# Minibinder variants against the acetylase RimI

The binder covers a mixed surface of helices, strands and loops on RimI, the ribosomal protein S18 acetylase from Lachnospiraceae. It is a 70-residue minibinder that meets this surface with three strands, a helix and several loops.

Target sequence: MLACDDASVGEAMLERQLTEEHRLLMISNVALGKAMFKKYDFADGLECFQVAYYSDDMPEVSDALDIRLAEEKDVPFLMENYDALSEEEMREEVKLGNILLGYEGNEIAGFVGEHLEGSIGLLHVLPKFRRKGYAIQLENAYIRKNMEAGFVPFGQVEIHNQASLALQEKLGLTRSEGTMIWMWR

Starting binder sequence: MEKRLGLEVKLERDPESGAWLVDVRDIKTGRRMAMLPDGRKDPAWVEKMVENLDPEVGKEARKKIEELLS

The predicted pose of the binder on its target:
Amino acid sequence: MLACDDASVGEAMLERQLTEEHRLLMISNVALGKAMFKKYDFADGLECFQVAYYSDDMPEVSDALDIRLAEEKDVPFLMENYDALSEEEMREEVKLGNILLGYEGNEIAGFVGEHLEGSIGLLHVLPKFRRKGYAIQLENAYIRKNMEAGFVPFGQVEIHNQASLALQEKLGLTRSEGTMIWMWR
Amino acid sequence: MEKRLGLEVKLERDPESGAWLVDVRDIKTGRRMAMLPDGRKDPAWVEKMVENLDPEVGKEARKKIEELLS
């Protein structure tokens, strides 16, 4: 009963608001999202779990990495190692202070950031630095950054990404019972 | 007083269902995105999202959430 009413309201809201300019859509009600995918001829989509860090405990970050904010000079490196953003989008993320770099000595070992909607992402450890626990340290650094700013740290993980789901569980993030859907055209 | 990221953000909420519609327009390009999160499950998540997109809209969303909880 309630789910039917929620879907009707969501559909009506979209009918009033969607235009040809809307190229990206996120819907927490997956059944509605799938119906809208067909109705509005979206090209592709991702079904994701949400994960969130509800603990009040600040995660520890070791001295093994020197954590620094990325700067404009780092954009070429980031573009070489992350292909889901345009250069303009990456420059904006850096400008906003949304990208952290982890240094081992004088070398960048990896990075982490947040997406425009505030979820933790852009997590990457360069191959020569893998299997040293650096992905954990980088994400913990970003979890701390969110908590210090007064936000609940959260992320979104595609439902089949077992490696990432295992990582989030190891970091102490709680997985949602339901899923949500991103779609684009 | 300028918008973060050059975005225009509008927020609509249906209190009966808890549905949110967050409509974002890139002022420079005119491209848009829409999000229908479930604000009843995670209001802090919605707050973070809106704050990232437009701090002025985020302040209004926080104020409305506080009024509902008071």

All structures and binding changes here are computed for each variant, not measured. Each mutant carries one or more swaps in the binder and is compared with the template, the best design up to that point.

1. A34K leaves the binder's predicted hold on the target far looser than the template's. A34 lies in the third strand, where its backbone hydrogen-bonds to the backbones of target L24 and M26. The lysine mutant cannot be placed reliably on the target. A long, charged side chain probably has no room where the two strands pair, and alanine stays.

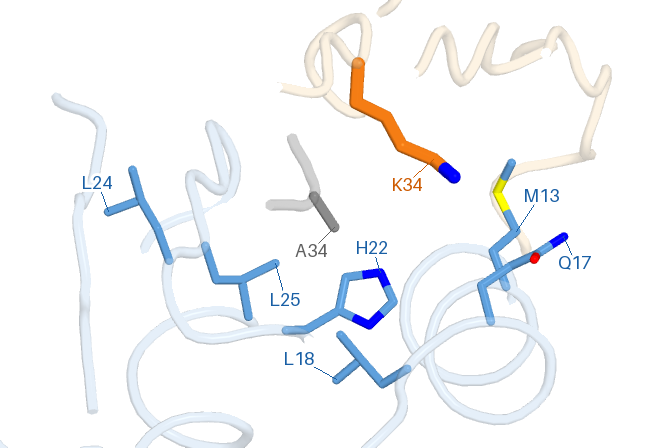
A34K laid onto the template's pose near target M13, Q17, L18, H22, L24 and L25, with the old side chain gray, the new one orange and target residues blue. Each close-up shows one of several predicted models, with close polar atoms joined by dashes; the text follows the consensus of the predictions, so the two can differ.

2. Against the target, L53P makes for a worse predicted binder. L53, in the binder's helix, rests against target L116, while the proline version has no dependable binding position. Proline removes most of that hydrophobic reach and tends to break helices, and either effect could explain the loss. The template keeps leucine.

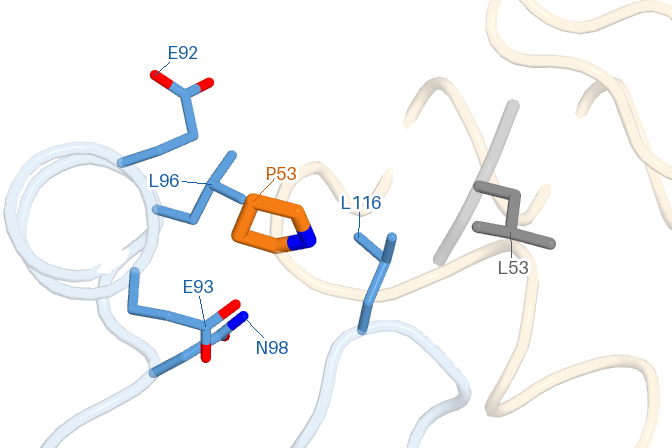
L53P laid onto the template's pose, with target E92, E93, L96, N98 and L116.

3. In silico, the D42W/A44L mutant's affinity declines relative to the template. Loop residue D42 grazes target Y54, and A44, in the helix, sits against target V152. The mutant's placement is uncertain, and the loss cannot be assigned to either larger side chain from this pair alone. Neither swap is kept.

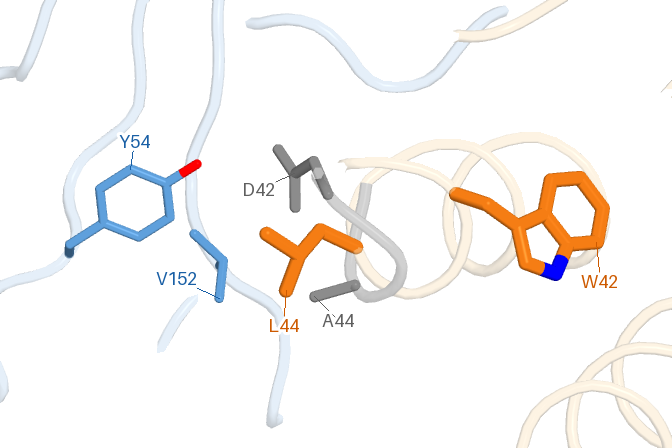
D42W/A44L with target Y54 and V152.

4. The K48I swap is predicted to reduce affinity for the target. From the helix, K48 forms a salt bridge with target E114, hydrogen-bonds to N146 and lies against G118, F151 and F154. Isoleucine can make neither polar contact, and its shorter, branched shape may fit poorly, though there is no trustworthy complex in which to check this. The template is unchanged.

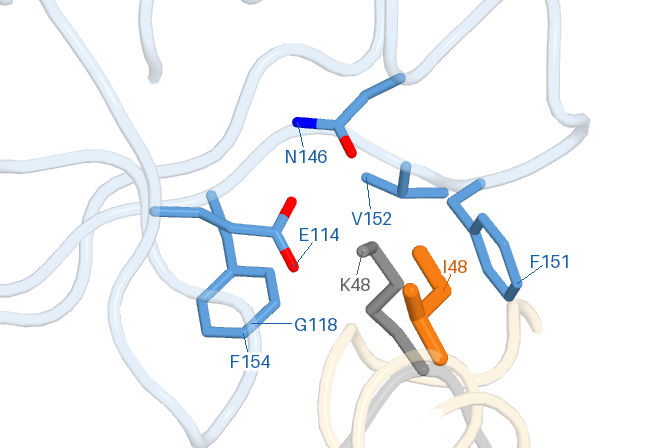
K48I laid onto the template's pose, with target E114, G118, N146, F151, V152 and F154.

5. D42A loosens the binder's modelled hold on the target. The aspartate's faint contact with target Y54 hardly explains this, and the mutant settles into no clear binding position. An aspartate just ahead of a helix often caps it, so D42 may support the binder's own shape. It is retained.

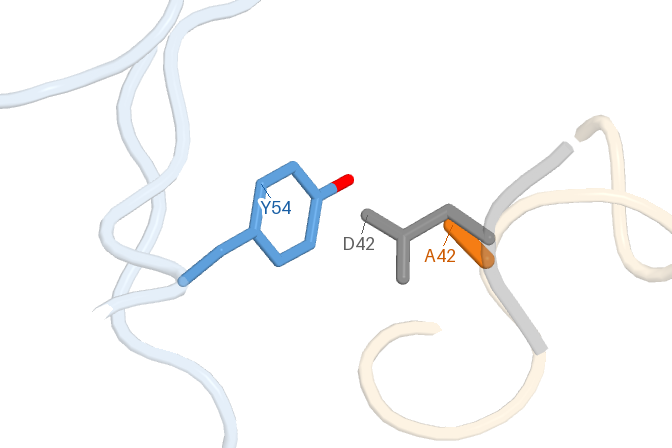
D42A with target Y54.

6. R31K makes for an essentially unchanged binder in the prediction. In the third strand, R31 only skims target E21 and R23, and lysine skims E21 alone. Elsewhere, binder S17 loses contact with target D6, and binder P37 with target M26, at no evident cost. The swap preserves the positive charge but offers no gain and is not kept.

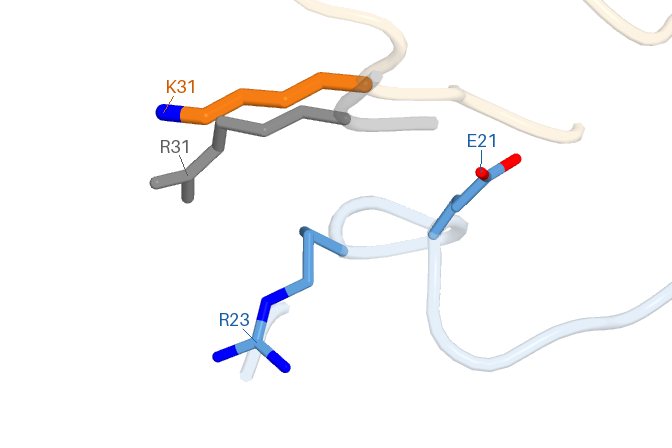
R31K with target E21 and R23.

7. The R32Q mutant's computed affinity is on par with the template's. R32, in the third strand, makes backbone hydrogen bonds with target E21 and R23, lies against E21 and H22, and forms a salt bridge with E21. Glutamine keeps all but the salt bridge and adds a hydrogen bond to target T19, which may compensate. Binder P37 again loses contact with target M26. Arginine stays.

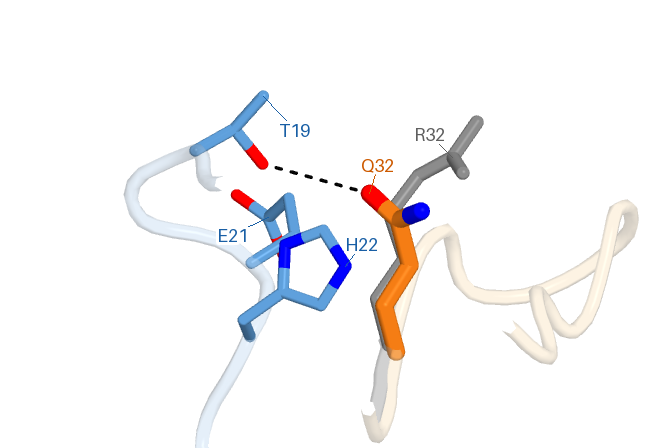
R32Q with target T19, E21 and H22.

8. The P37M swap enhances predicted affinity for the target. Both residues contact target M26 from the third strand, so no new partner accounts for the gain. Methionine may cover M26 more fully, and it may suit a paired strand better than proline, whose ring restricts the backbone. This mutant becomes the template.

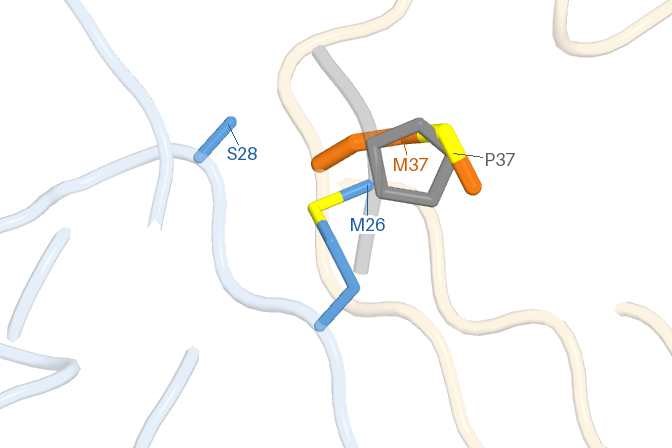
P37M with target M26 and S28.

9. E12F/D23Y leaves the expected hold on the target much looser. E12, in the first strand, lies against target M13, forms a salt bridge with R16 and hydrogen-bonds to Q17. D23, in the second strand, touches and hydrogen-bonds to target H22. With two aromatic rings in their place, no convincing complex emerges. Lost polar pairing and added bulk are both plausible causes, but the swaps cannot be judged separately. Both are dropped.

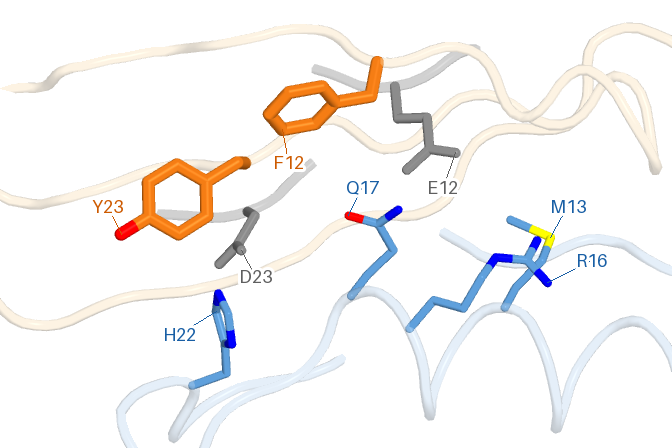
E12F/D23Y with target M13, R16, Q17 and H22.

10. Against the target, R13F/E16A makes for a better predicted binder. Binder position 13, in the first strand, only brushes target M13 with either side chain, and loop position 16 has no lasting target contact before or after. The new contacts lie elsewhere: binder A19 meets target M13, binder R31 meets target E89, and binder R32 hydrogen-bonds to target H22. The effect therefore seems indirect, and neither swap can take sole credit. Both enter the template.

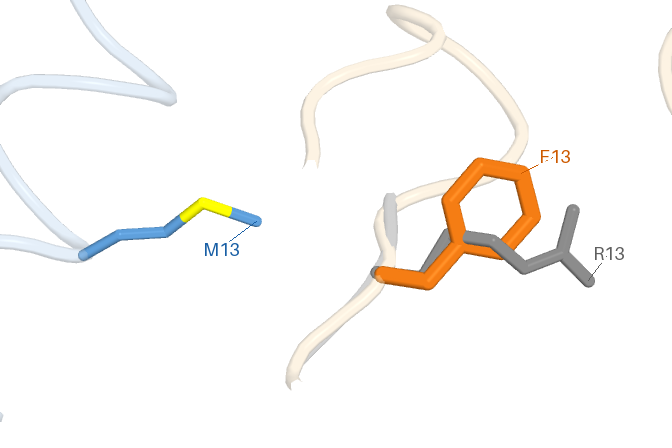
R13F with target M13.

11. In silico, R32Q on the updated template again gives about the same affinity. Glutamine gives up the salt bridge with target E21 and the hydrogen bond to H22, while gaining a hydrogen bond to T19 and a backbone bond with E21. The two neutral results suggest that the charge here is dispensable when the backbone pairing holds. The swap is not carried forward.

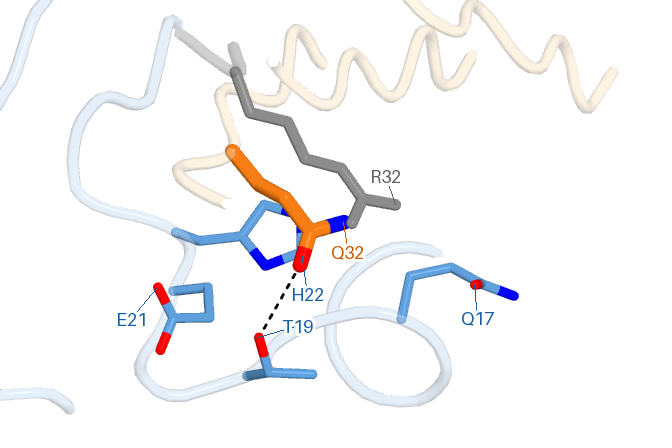
R32Q with target Q17, T19, E21 and H22.

12. The G30H swap sharply reduces predicted affinity. G30 makes no consistent contact with the target, and the mutant cannot be positioned with any certainty, so contacts give no explanation. The glycine sits where a loop enters the third strand and may allow a turn that histidine strains. Glycine stays.

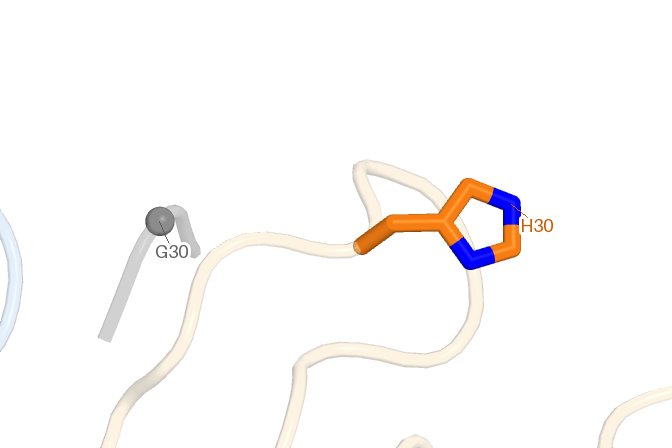
G30H laid onto the template's pose, with no target residue close enough to be drawn.

13. K48M tightens the binder's predicted hold on the target. In this template, K48 hydrogen-bonds to target N146 and lies against F151 and F154, whereas methionine settles against V152 and F154. Binder M1 now meets target G150, and binder E2 gains contact and a backbone hydrogen bond with target A149. Meanwhile, binder R31 loses a salt bridge with target E89, and binder W45 leaves target F154. Since isoleucine fares worse here, albeit on an earlier template, the patch seems to prefer a long, flexible side chain to hydrophobicity alone. K48M joins the template.

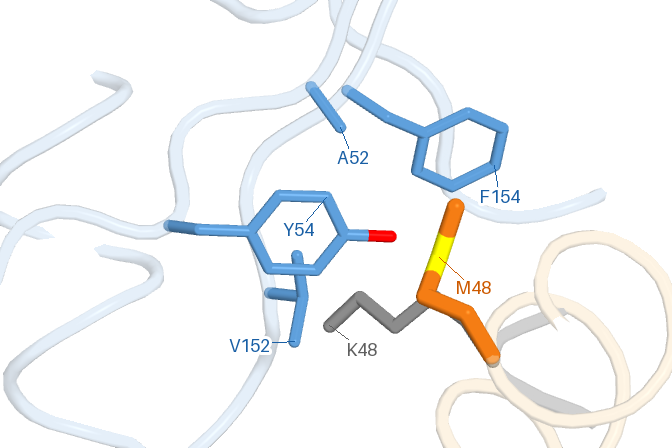
K48M with the old binder laid onto the new pose, showing target A52, Y54, V152 and F154.

14. L5E makes for a binder that is modelled as about equal to the template. Leucine and glutamate alike make only glancing contact with target L96 from the binder's opening loop, which may be why so different a side chain is tolerated. Binder N52 loses its packing against target V152. The template keeps leucine.

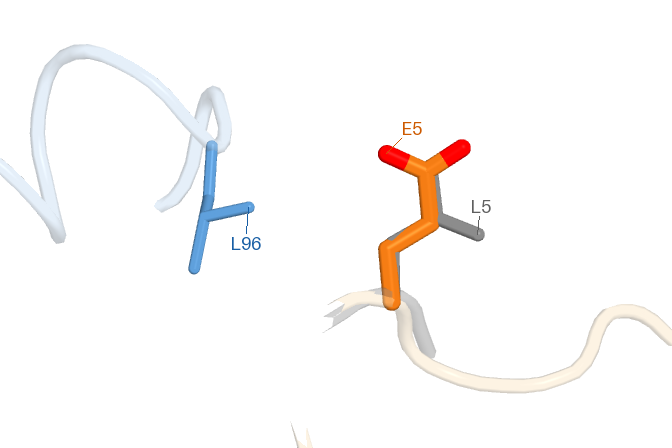
L5E with target L96.

15. The D42I mutant's computed affinity falls far below the template's. D42 now just reaches target S28, and isoleucine has no stable target contact. Binder E2 loses its backbone bond and packing with target A149, while binder W45 trades target V51 for M26 and M180. These distant changes, together with the losses in the other D42 mutants, fit the idea that aspartate helps position the helix. The swap is dropped.

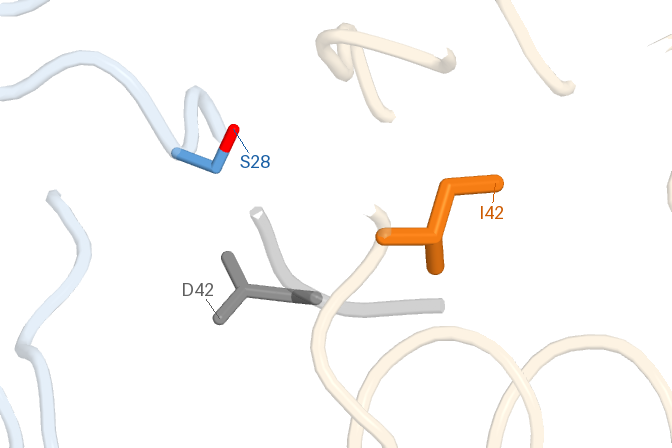
D42I with target S28.

16. The W20F swap is predicted to enhance affinity for the target. W20, in the second strand, has no persistent target contact, and phenylalanine only grazes target M13. Binder M49 gains contact with target Q50, while binder N52 loses its packing against target V152. Direct contact explains little, but the smaller ring may let the binder's helix sit differently. W20F is kept.

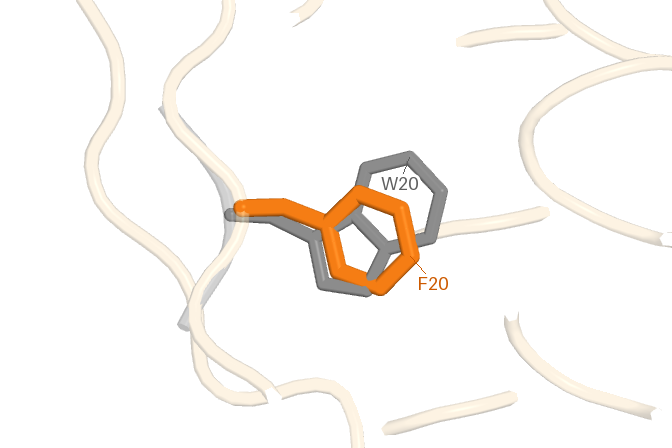
W20F, with no target residue close enough to be drawn.

The best design overall is mutant 16, which carries R13F/E16A/W20F/P37M/K48M. It is predicted to bind far better than the starting design, and its interface is modelled with confidence.

Final binder sequence: MEKRLGLEVKLEFDPASGAFLVDVRDIKTGRRMAMLMDGRKDPAWVEMMVENLDPEVGKEARKKIEELLS

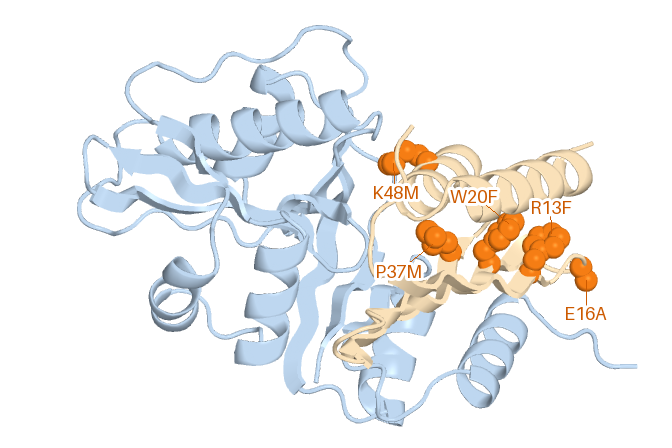
The whole final complex, with the target pale blue, the binder pale orange and the side chains that differ from the start as orange spheres.

The predictions favor a binder whose third strand pairs with the target's backbone, through R32 to target R23, A34 to target L24 and M26, and L36 to target M26 and S28. Along that strand they favor a small residue at 34 and methionine over proline at 37, while 32 accepts arginine or glutamine. Binder M33, M35 and L36 supply hydrophobic contacts, although no mutant tests them.

On one side of this pairing, the favored design keeps acidic E12 against target R16 and Q17, and D23 against target H22. On the other, it places a flexible, nonpolar methionine at 48 against target V152 and F154, flanked by binder W45 and M49. Away from the main contacts, the predictions favor phenylalanine at 20, the R13F/E16A pair, glycine at 30 and aspartate at 42. They argue against lysine at 34, isoleucine at 48, proline at 53, histidine at 30, nonpolar residues at 42, and aromatic rings at 12 and 23 together.